Designing a minibinder against an ArsR-type protein

The target is an HTH arsR-type domain-containing protein from Variovorax sp. PAMC 28711.

Target sequence: MASGTLTAVRLLKAIAQETRLRIIELLQQEDSLGLPAGVIAASLDIPPNLISFHLKELAAAGILQKKTSGRNIIYSIDSEIMESFFVEMMKYRVLPRS

Starting binder: DDEDEEDEDEDAERLSARILRLLDRMFARWLRRHEGKKYGDPSDAKILYFEEMMNSDDGQQRFMRFIKRVLREDEEQ

Here is the predicted structure of the unmutated complex.
């Protein structure tokens, strides 16, 4: 898999942007079924091209997974990201002093 | 056009707090998925550790400081 050192930092930086935060908040409300990009764009009232850009950024950061269902691409939050995040936080103890 | 940009520290504070709240909700949902199924791994220790951290004011403050630190480093260089 990827060398996941500092995956928690990558996750935080990826979601620390207003539009990407809104995307994740919307997807978190869904019961892990995910949504196609068009539905996400309509729900947030954001142009589809901007949504596509941000979805791509979130997927590259490992936060979202893409699944092809017939002709649709469904984006959902990768449930394993929370486990990876917490493992890294345990490693650093959240308290950065030794 | 709409708001003062002088409130950068306030915006950073609000952003960090939203992130913490989101992480808390994601954790709660992750717990619910595993609620009826203990996998028997060391994940029980991870779950207890994170539950303690996320459910305490001290733990949430520690996460908040970590989030702010990460975001500050990105801004400074």
């Amino acid at each position: 898999m990827a060398s996941g050192t500092l995956t928690a930092v990558r996750l935080l930086k990826a979601i620390a942007q207003e539009t990407r935060l809104r995307i994740i908040e919307l997807l978190q409300q869904e019961d892990s079924l995910g949504l196609p990009a068009g539905v996400i764009a309509a729900s947030l009232d954001i142009p589809p091209n901007l949504i596509s850009f941000h979805l791509k950024e979130l997927a590259a950061a490992g936060i979202l997974q893409k699944k092809t269902s017939g002709r649709n691409i469904i984006y959902s939050i990768d449930s394993e990201i929370m486990e990876s995040f917490f493992v890294e936080m345990m490693k650093y103890r959240v308290l950065p002093r030794s | 056009d709409d708001e003062d940009e002088e409130d950068e520290d306030e915006d950073a504070e609000r952003l960090s707090a939203r992130i913490l709240r989101l992480l808390d909700r994601m954790f709660a949902r992750w717990l619910r998925r595993h609620e009826g199924k203990k996998y028997g791994d060391p994940s029980d220790a991870k779950i207890l550790y994170f539950e303690e951290m996320m459910n305490s004011d001290d733990g949430q403050q520690r996460f908040m400081r970590f989030i702010k630190r990460v975001l500050r480093e990105d801004e400074e260089q």

All structures here are modelled, so every effect on binding is a prediction, not a measurement.

Q: Is it true that the binder swaps M53→F + V70→W would leave binding unaffected?

A: No, predicted binding drops sharply, and the starting design remains the baseline. M53 only grazes target V94, while V70 rests against target V9, L12 and K13. The mutant cannot be placed on the target with confidence. Tryptophan may be too bulky for valine's spot, but neither swap is tested alone.

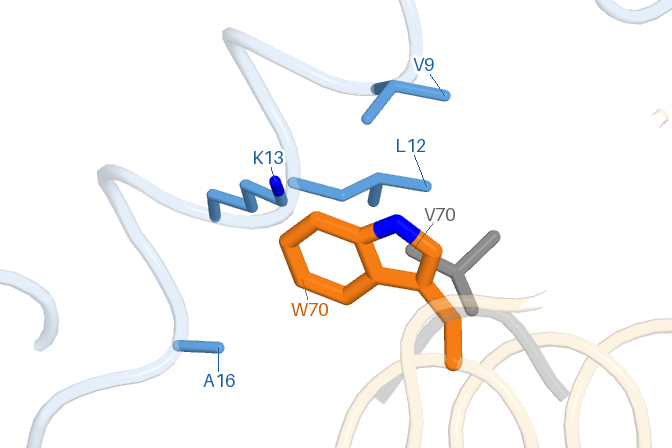
V70→W beside target V9, L12, K13 and A16, with the old side chain gray, the new one orange and target residues blue. Throughout, dashed lines are the polar contacts of just the one model drawn; some don't hold up in repeat predictions, and the text doesn't count them.

Q: Does the L22→I + F63→M mutant retain, exceed or fall short of the baseline's binding?

A: It exceeds it in the prediction and becomes the baseline. In the binder's second helix, I22 keeps leucine's contacts with target I24, E25 and Q28 and adds a backbone hydrogen bond to Q28. In the fourth helix, M63 still touches target M89 but trades V94 for F85. Flexible methionine may fit this hydrophobic patch better, though either swap could be responsible.

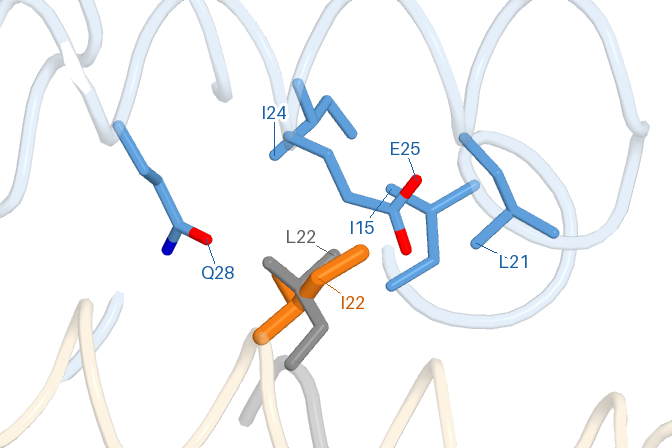
L22→I with target I15, L21, I24, E25 and Q28.

Q: Is R18→Y an upgrade over the baseline?

A: No, it's a predicted downgrade, and R18 stays. The arginine forms salt bridges with target E18 and E25. Tyrosine still lies against target L21 and hydrogen-bonds to E25, but it has no charge to offer the glutamates. That probably explains the loss, even though binder R25 picks up a salt bridge to target E25.

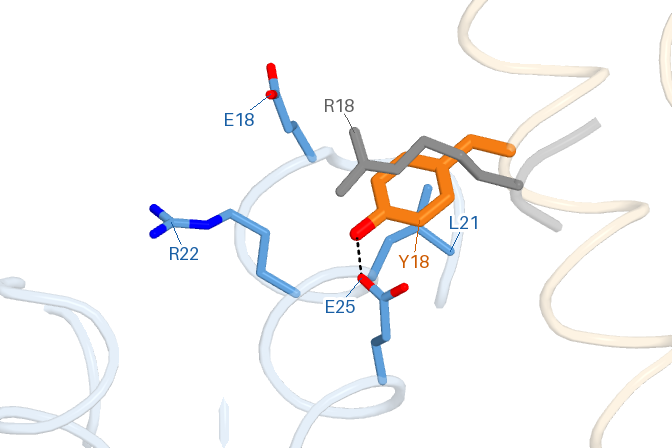
R18→Y with target E18, L21, R22 and E25.

Q: Would R33→Y + E52→L leave binding as it is?

A: No, modelled binding rises, and both swaps join the baseline. Y33 only brushes target E80, with which R33 formed a salt bridge. E52 had slight contact with target L95, and L52 has no lasting partner. These local changes don't explain the gain. It may come from shifts elsewhere: binder I22 reaches target I15, M26 makes a backbone hydrogen bond to target S79, and M53 meets target P96.

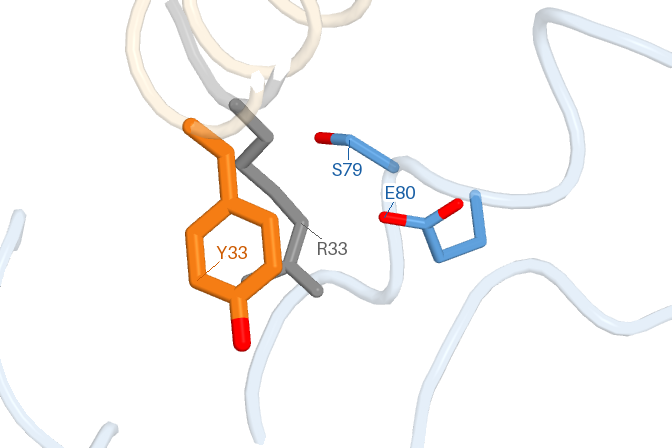
R33→Y with target S79 and E80.

Q: Does R32→K + I67→K match, beat or fall short of the baseline?

A: It is predicted to fall far short and is set aside. R32 forms a salt bridge with target D31, and I67 sits against target L12. The mutant has no reliable modelled position on the target. Lysine preserves the charge at 32 but brings charge to a hydrophobic contact at 67, making the latter the likelier, though unproven, cause.

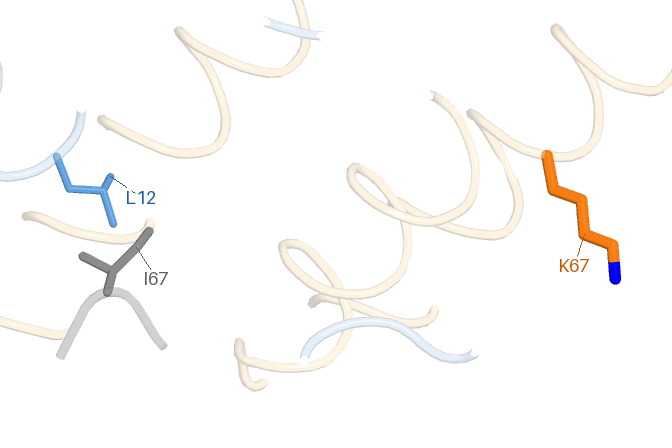
I67→K beside target L12, with the mutant overlaid on the earlier design's pose.

Q: Is F27→M + R29→K an upgrade for binding?

A: No, it's a sideways move in the prediction, so the baseline stands. M27 keeps phenylalanine's contact with target F86 and adds M82. K29 stays against target S79 and hydrogen-bonds to the backbone of target I77, while binder M26 loses its bond to S79. Each swap preserves its side chain's general character, which may be why so little changes.

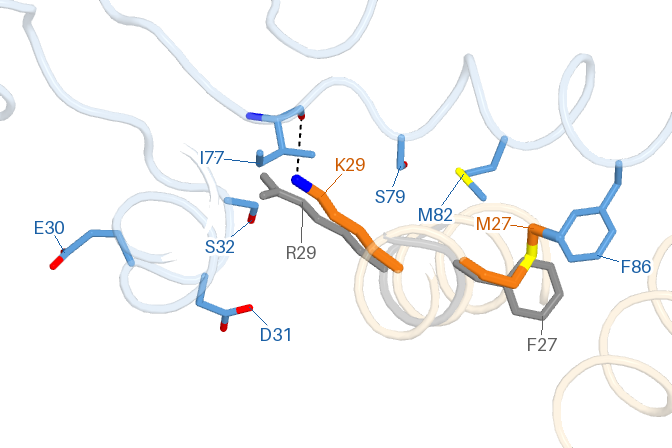
F27→M + R29→K with target residues including D31, I77, S79, M82 and F86.

Q: Is it true that F66→V would make no difference to binding?

A: No, computed binding drops, and F66 is kept. From the fourth helix, its ring spans target A8 and L12 on one side and M89 and V94 on the other. Valine touches target M89, Y92 and V94 but loses A8 and L12, apparently lacking the reach to bridge both regions.

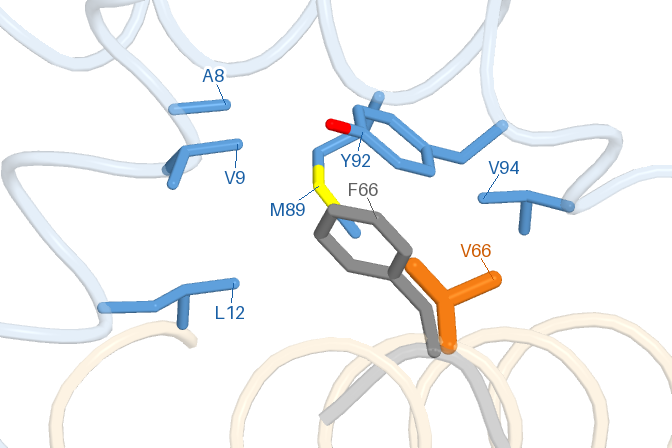
F66→V with target A8, V9, L12, M89, Y92 and V94.

Q: Does M26→Q + K46→H retain, exceed or fall short of the baseline's binding?

A: It falls short in the model and is dropped. Q26 keeps methionine's contacts with target I77 and M82 and adds Q28, but loses the backbone hydrogen bond to target S79. In the third helix, H46 leans on target M90 and gives up lysine's salt bridge with target E83. Either the lost charge pair or a polar amide among hydrophobic neighbours could account for the decline.

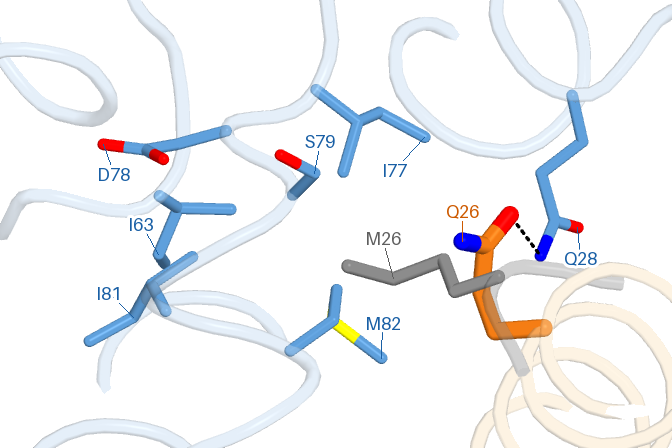
M26→Q with target residues including Q28, I77, S79 and M82.

Q: Is F66→I an upgrade over the baseline?

A: No, it's a large predicted downgrade, so F66 stays. Isoleucine touches target M89 and Y92 but loses the ring's contacts with A8, L12 and V94. As with valine, being hydrophobic seems insufficient without the ring's reach. Size alone doesn't explain why isoleucine fares worse than the smaller valine.

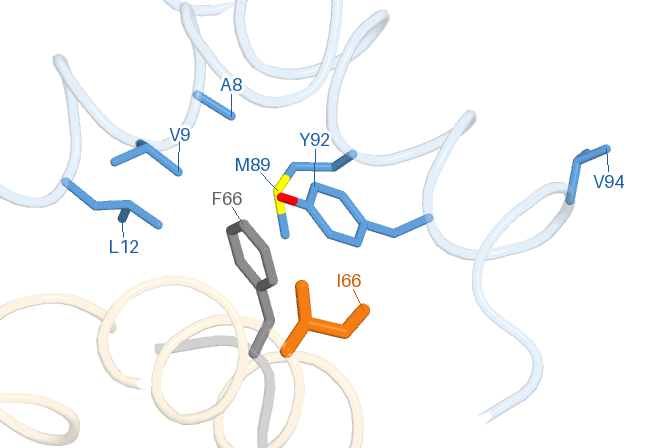
F66→I with target A8, V9, L12, M89, Y92 and V94.

Q: Would binding be unaffected by L15→V + I19→L?

A: No, it is expected to drop, and neither swap is kept. V15 settles against target L21, which L15 hardly reached. L19 keeps isoleucine's contact with target I15 and exchanges A16 for L12 and L21. Elsewhere, binder F50 parts from target M90 and binder M54 from target F86, so the local gains may come at the expense of the third helix's fit.

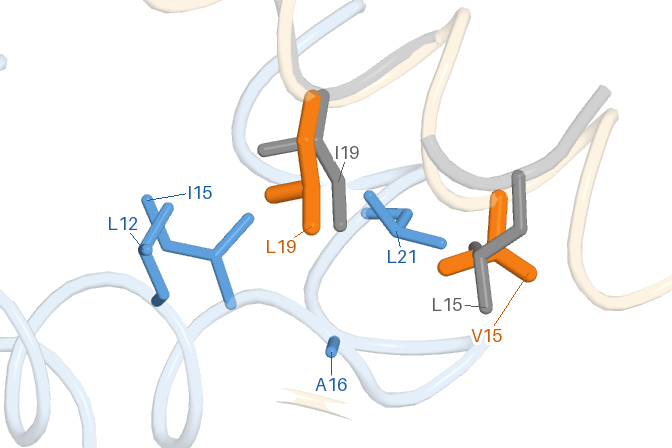
L15→V + I19→L with target L12, I15, A16 and L21.

Q: Does I19→S + K46→L hold, exceed or fall short of the baseline's binding?

A: It falls far short in the prediction, and the baseline is unchanged. No dependable bound arrangement emerges. Small, polar serine replaces the isoleucine that covers target I15 and A16, and leucine cannot form K46's salt bridge with target E83. Either loss could matter.

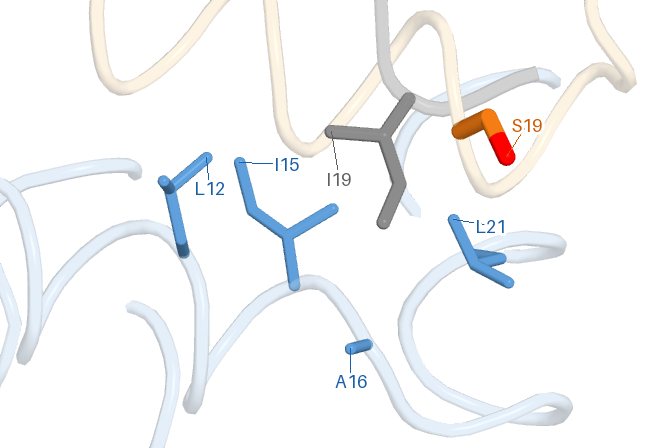
I19→S with target L12, I15, A16 and L21, the mutant overlaid on the earlier design's pose.

Q: Is D74→M an upgrade for binding?

A: Yes, it's a predicted upgrade, and M74 enters the baseline. The aspartate, in the fourth helix, forms a salt bridge with target K13. Methionine gives that up but stays against K13 and also reaches target A16. Covering lysine's hydrocarbon stem and the nearby alanine appears to be worth more here than pairing charges.

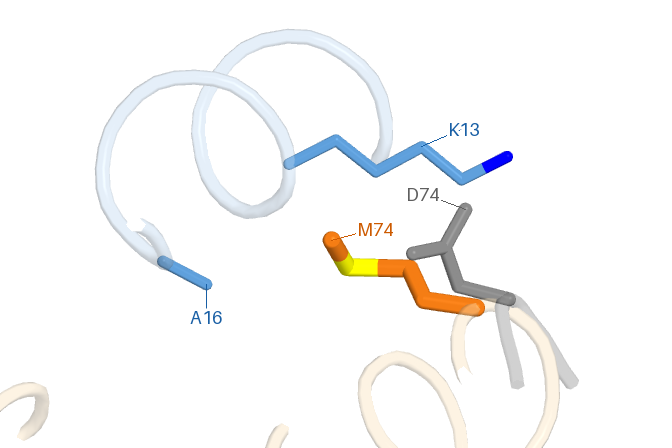
D74→M with target K13 and A16.

Q: Is it true that M54→L + F66→V would leave binding unchanged?

A: No, modelled binding drops steeply, and the mutant is discarded. L54 fails to hold methionine's contact with target F86. V66 keeps target M89 but loses A8, L12 and V94. Binder R62 also ends up near target R93, where like charges may repel. F66→V was already unfavourable alone, and the other swap may add to the cost.

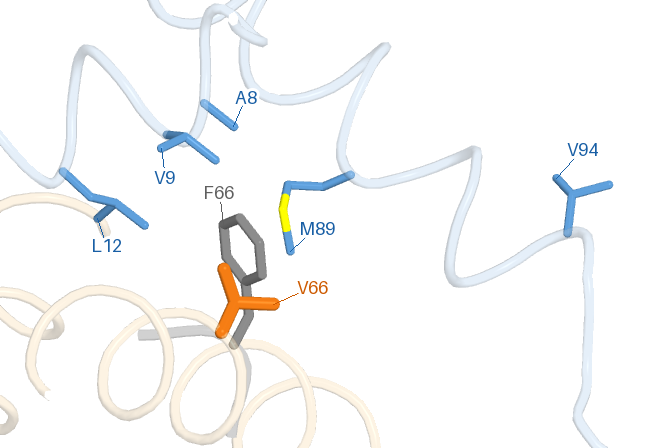
F66→V with target A8, V9, L12, M89 and V94.

Q: Does L23→F + F66→V retain, exceed or fall short of the baseline's binding?

A: It is computed to fall far short, so the baseline holds. F23 keeps leucine's contacts with target M82 and F85 and extends to L11, L12 and I15, while V66 again touches only target M89. The new ring does not make up for the missing one, and its added contacts could reflect crowding.

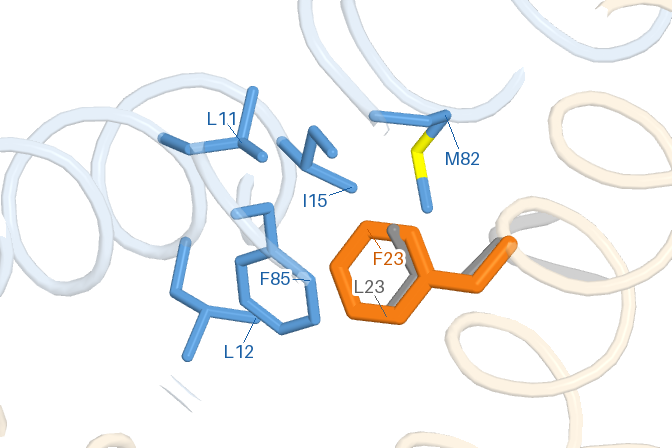
L23→F with target L11, L12, I15, M82 and F85.

Q: Is I67→L + V70→L an upgrade over the baseline?

A: No, it's a large downgrade in the prediction and is not carried forward. Both positions still touch target L12, but L70 loses valine's contact with target V9. Farther away, binder I22 separates from target Q28, and binder H34 loses a hydrogen bond to target E80. Leucine's different branching may shift how the binder sits, though the swaps cannot be judged separately.

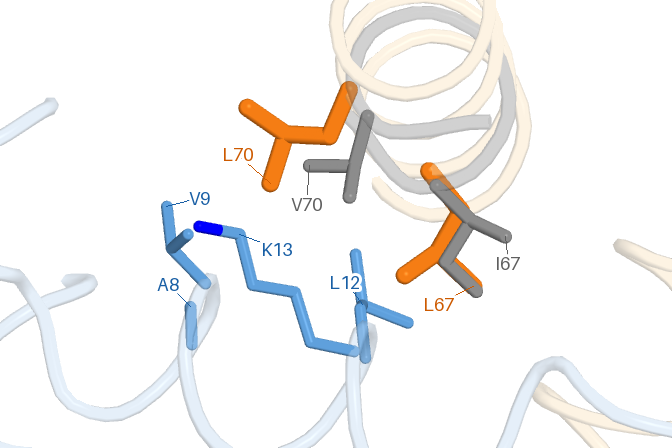
I67→L + V70→L with target A8, V9, L12 and K13.

Q: With M74 in place, would F66→V alone leave binding unaffected?

A: No, predicted binding drops again, and F66 stays. Valine retains target M89 and loses A8, L12 and V94. The decline is milder than when M54→L or L23→F accompanies it on this same baseline, suggesting that each of those swaps adds a penalty of its own.

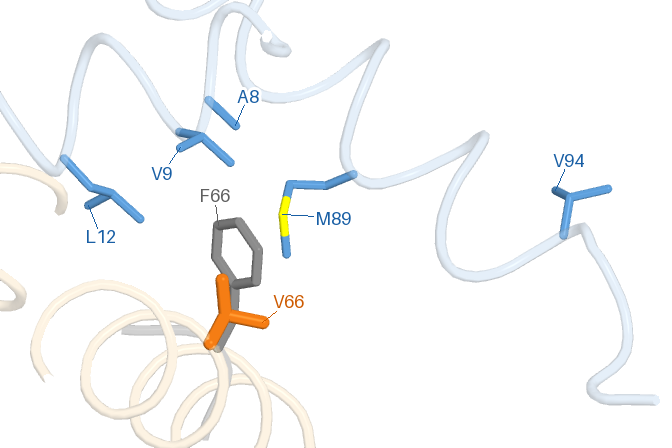
F66→V with target A8, V9, L12, M89 and V94.

The best design carries L22→I + R33→Y + E52→L + F63→M + D74→M. It is predicted to bind far better than the starting binder, with a confidently modelled interface.

Final binder: DDEDEEDEDEDAERLSARILRILDRMFARWLRYHEGKKYGDPSDAKILYFELMMNSDDGQQRMMRFIKRVLREMEEQ

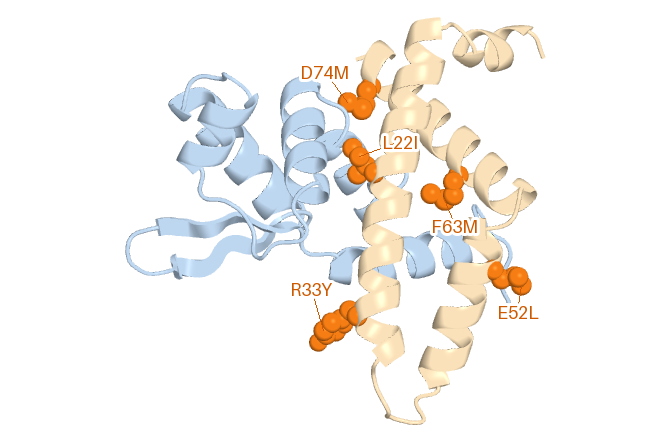
The final complex, with the target pale blue, the binder pale orange and side chains that differ from the start as orange spheres.

Q: What does this target want from a binder?

A: The predictions favor a broad hydrophobic face with a few well-placed charges. Swaps made singly give the clearest guidance: phenylalanine at binder position 66 to bridge target A8, L12, M89 and V94; arginine at 18 for target E18 and E25; and methionine over aspartate at 74, against target K13 and A16.

Paired swaps more tentatively support hydrophobic I19, I22, L23 and M26 in the binder's second helix, M54 against target F86, and M63 against target F85 and M89. They also favor keeping branched I67 and V70 beside target L12, and positive K46 opposite target E83. Binder positions 27 and 29 appear to tolerate similar side chains.

The predictions argue against small branched residues at 66 and tyrosine at 18 and, less certainly, against polar or charged residues at 19, 26 and 67 or extra bulk at 23 and 70. Added contacts at one position are not enough if the rest of the interface loosens.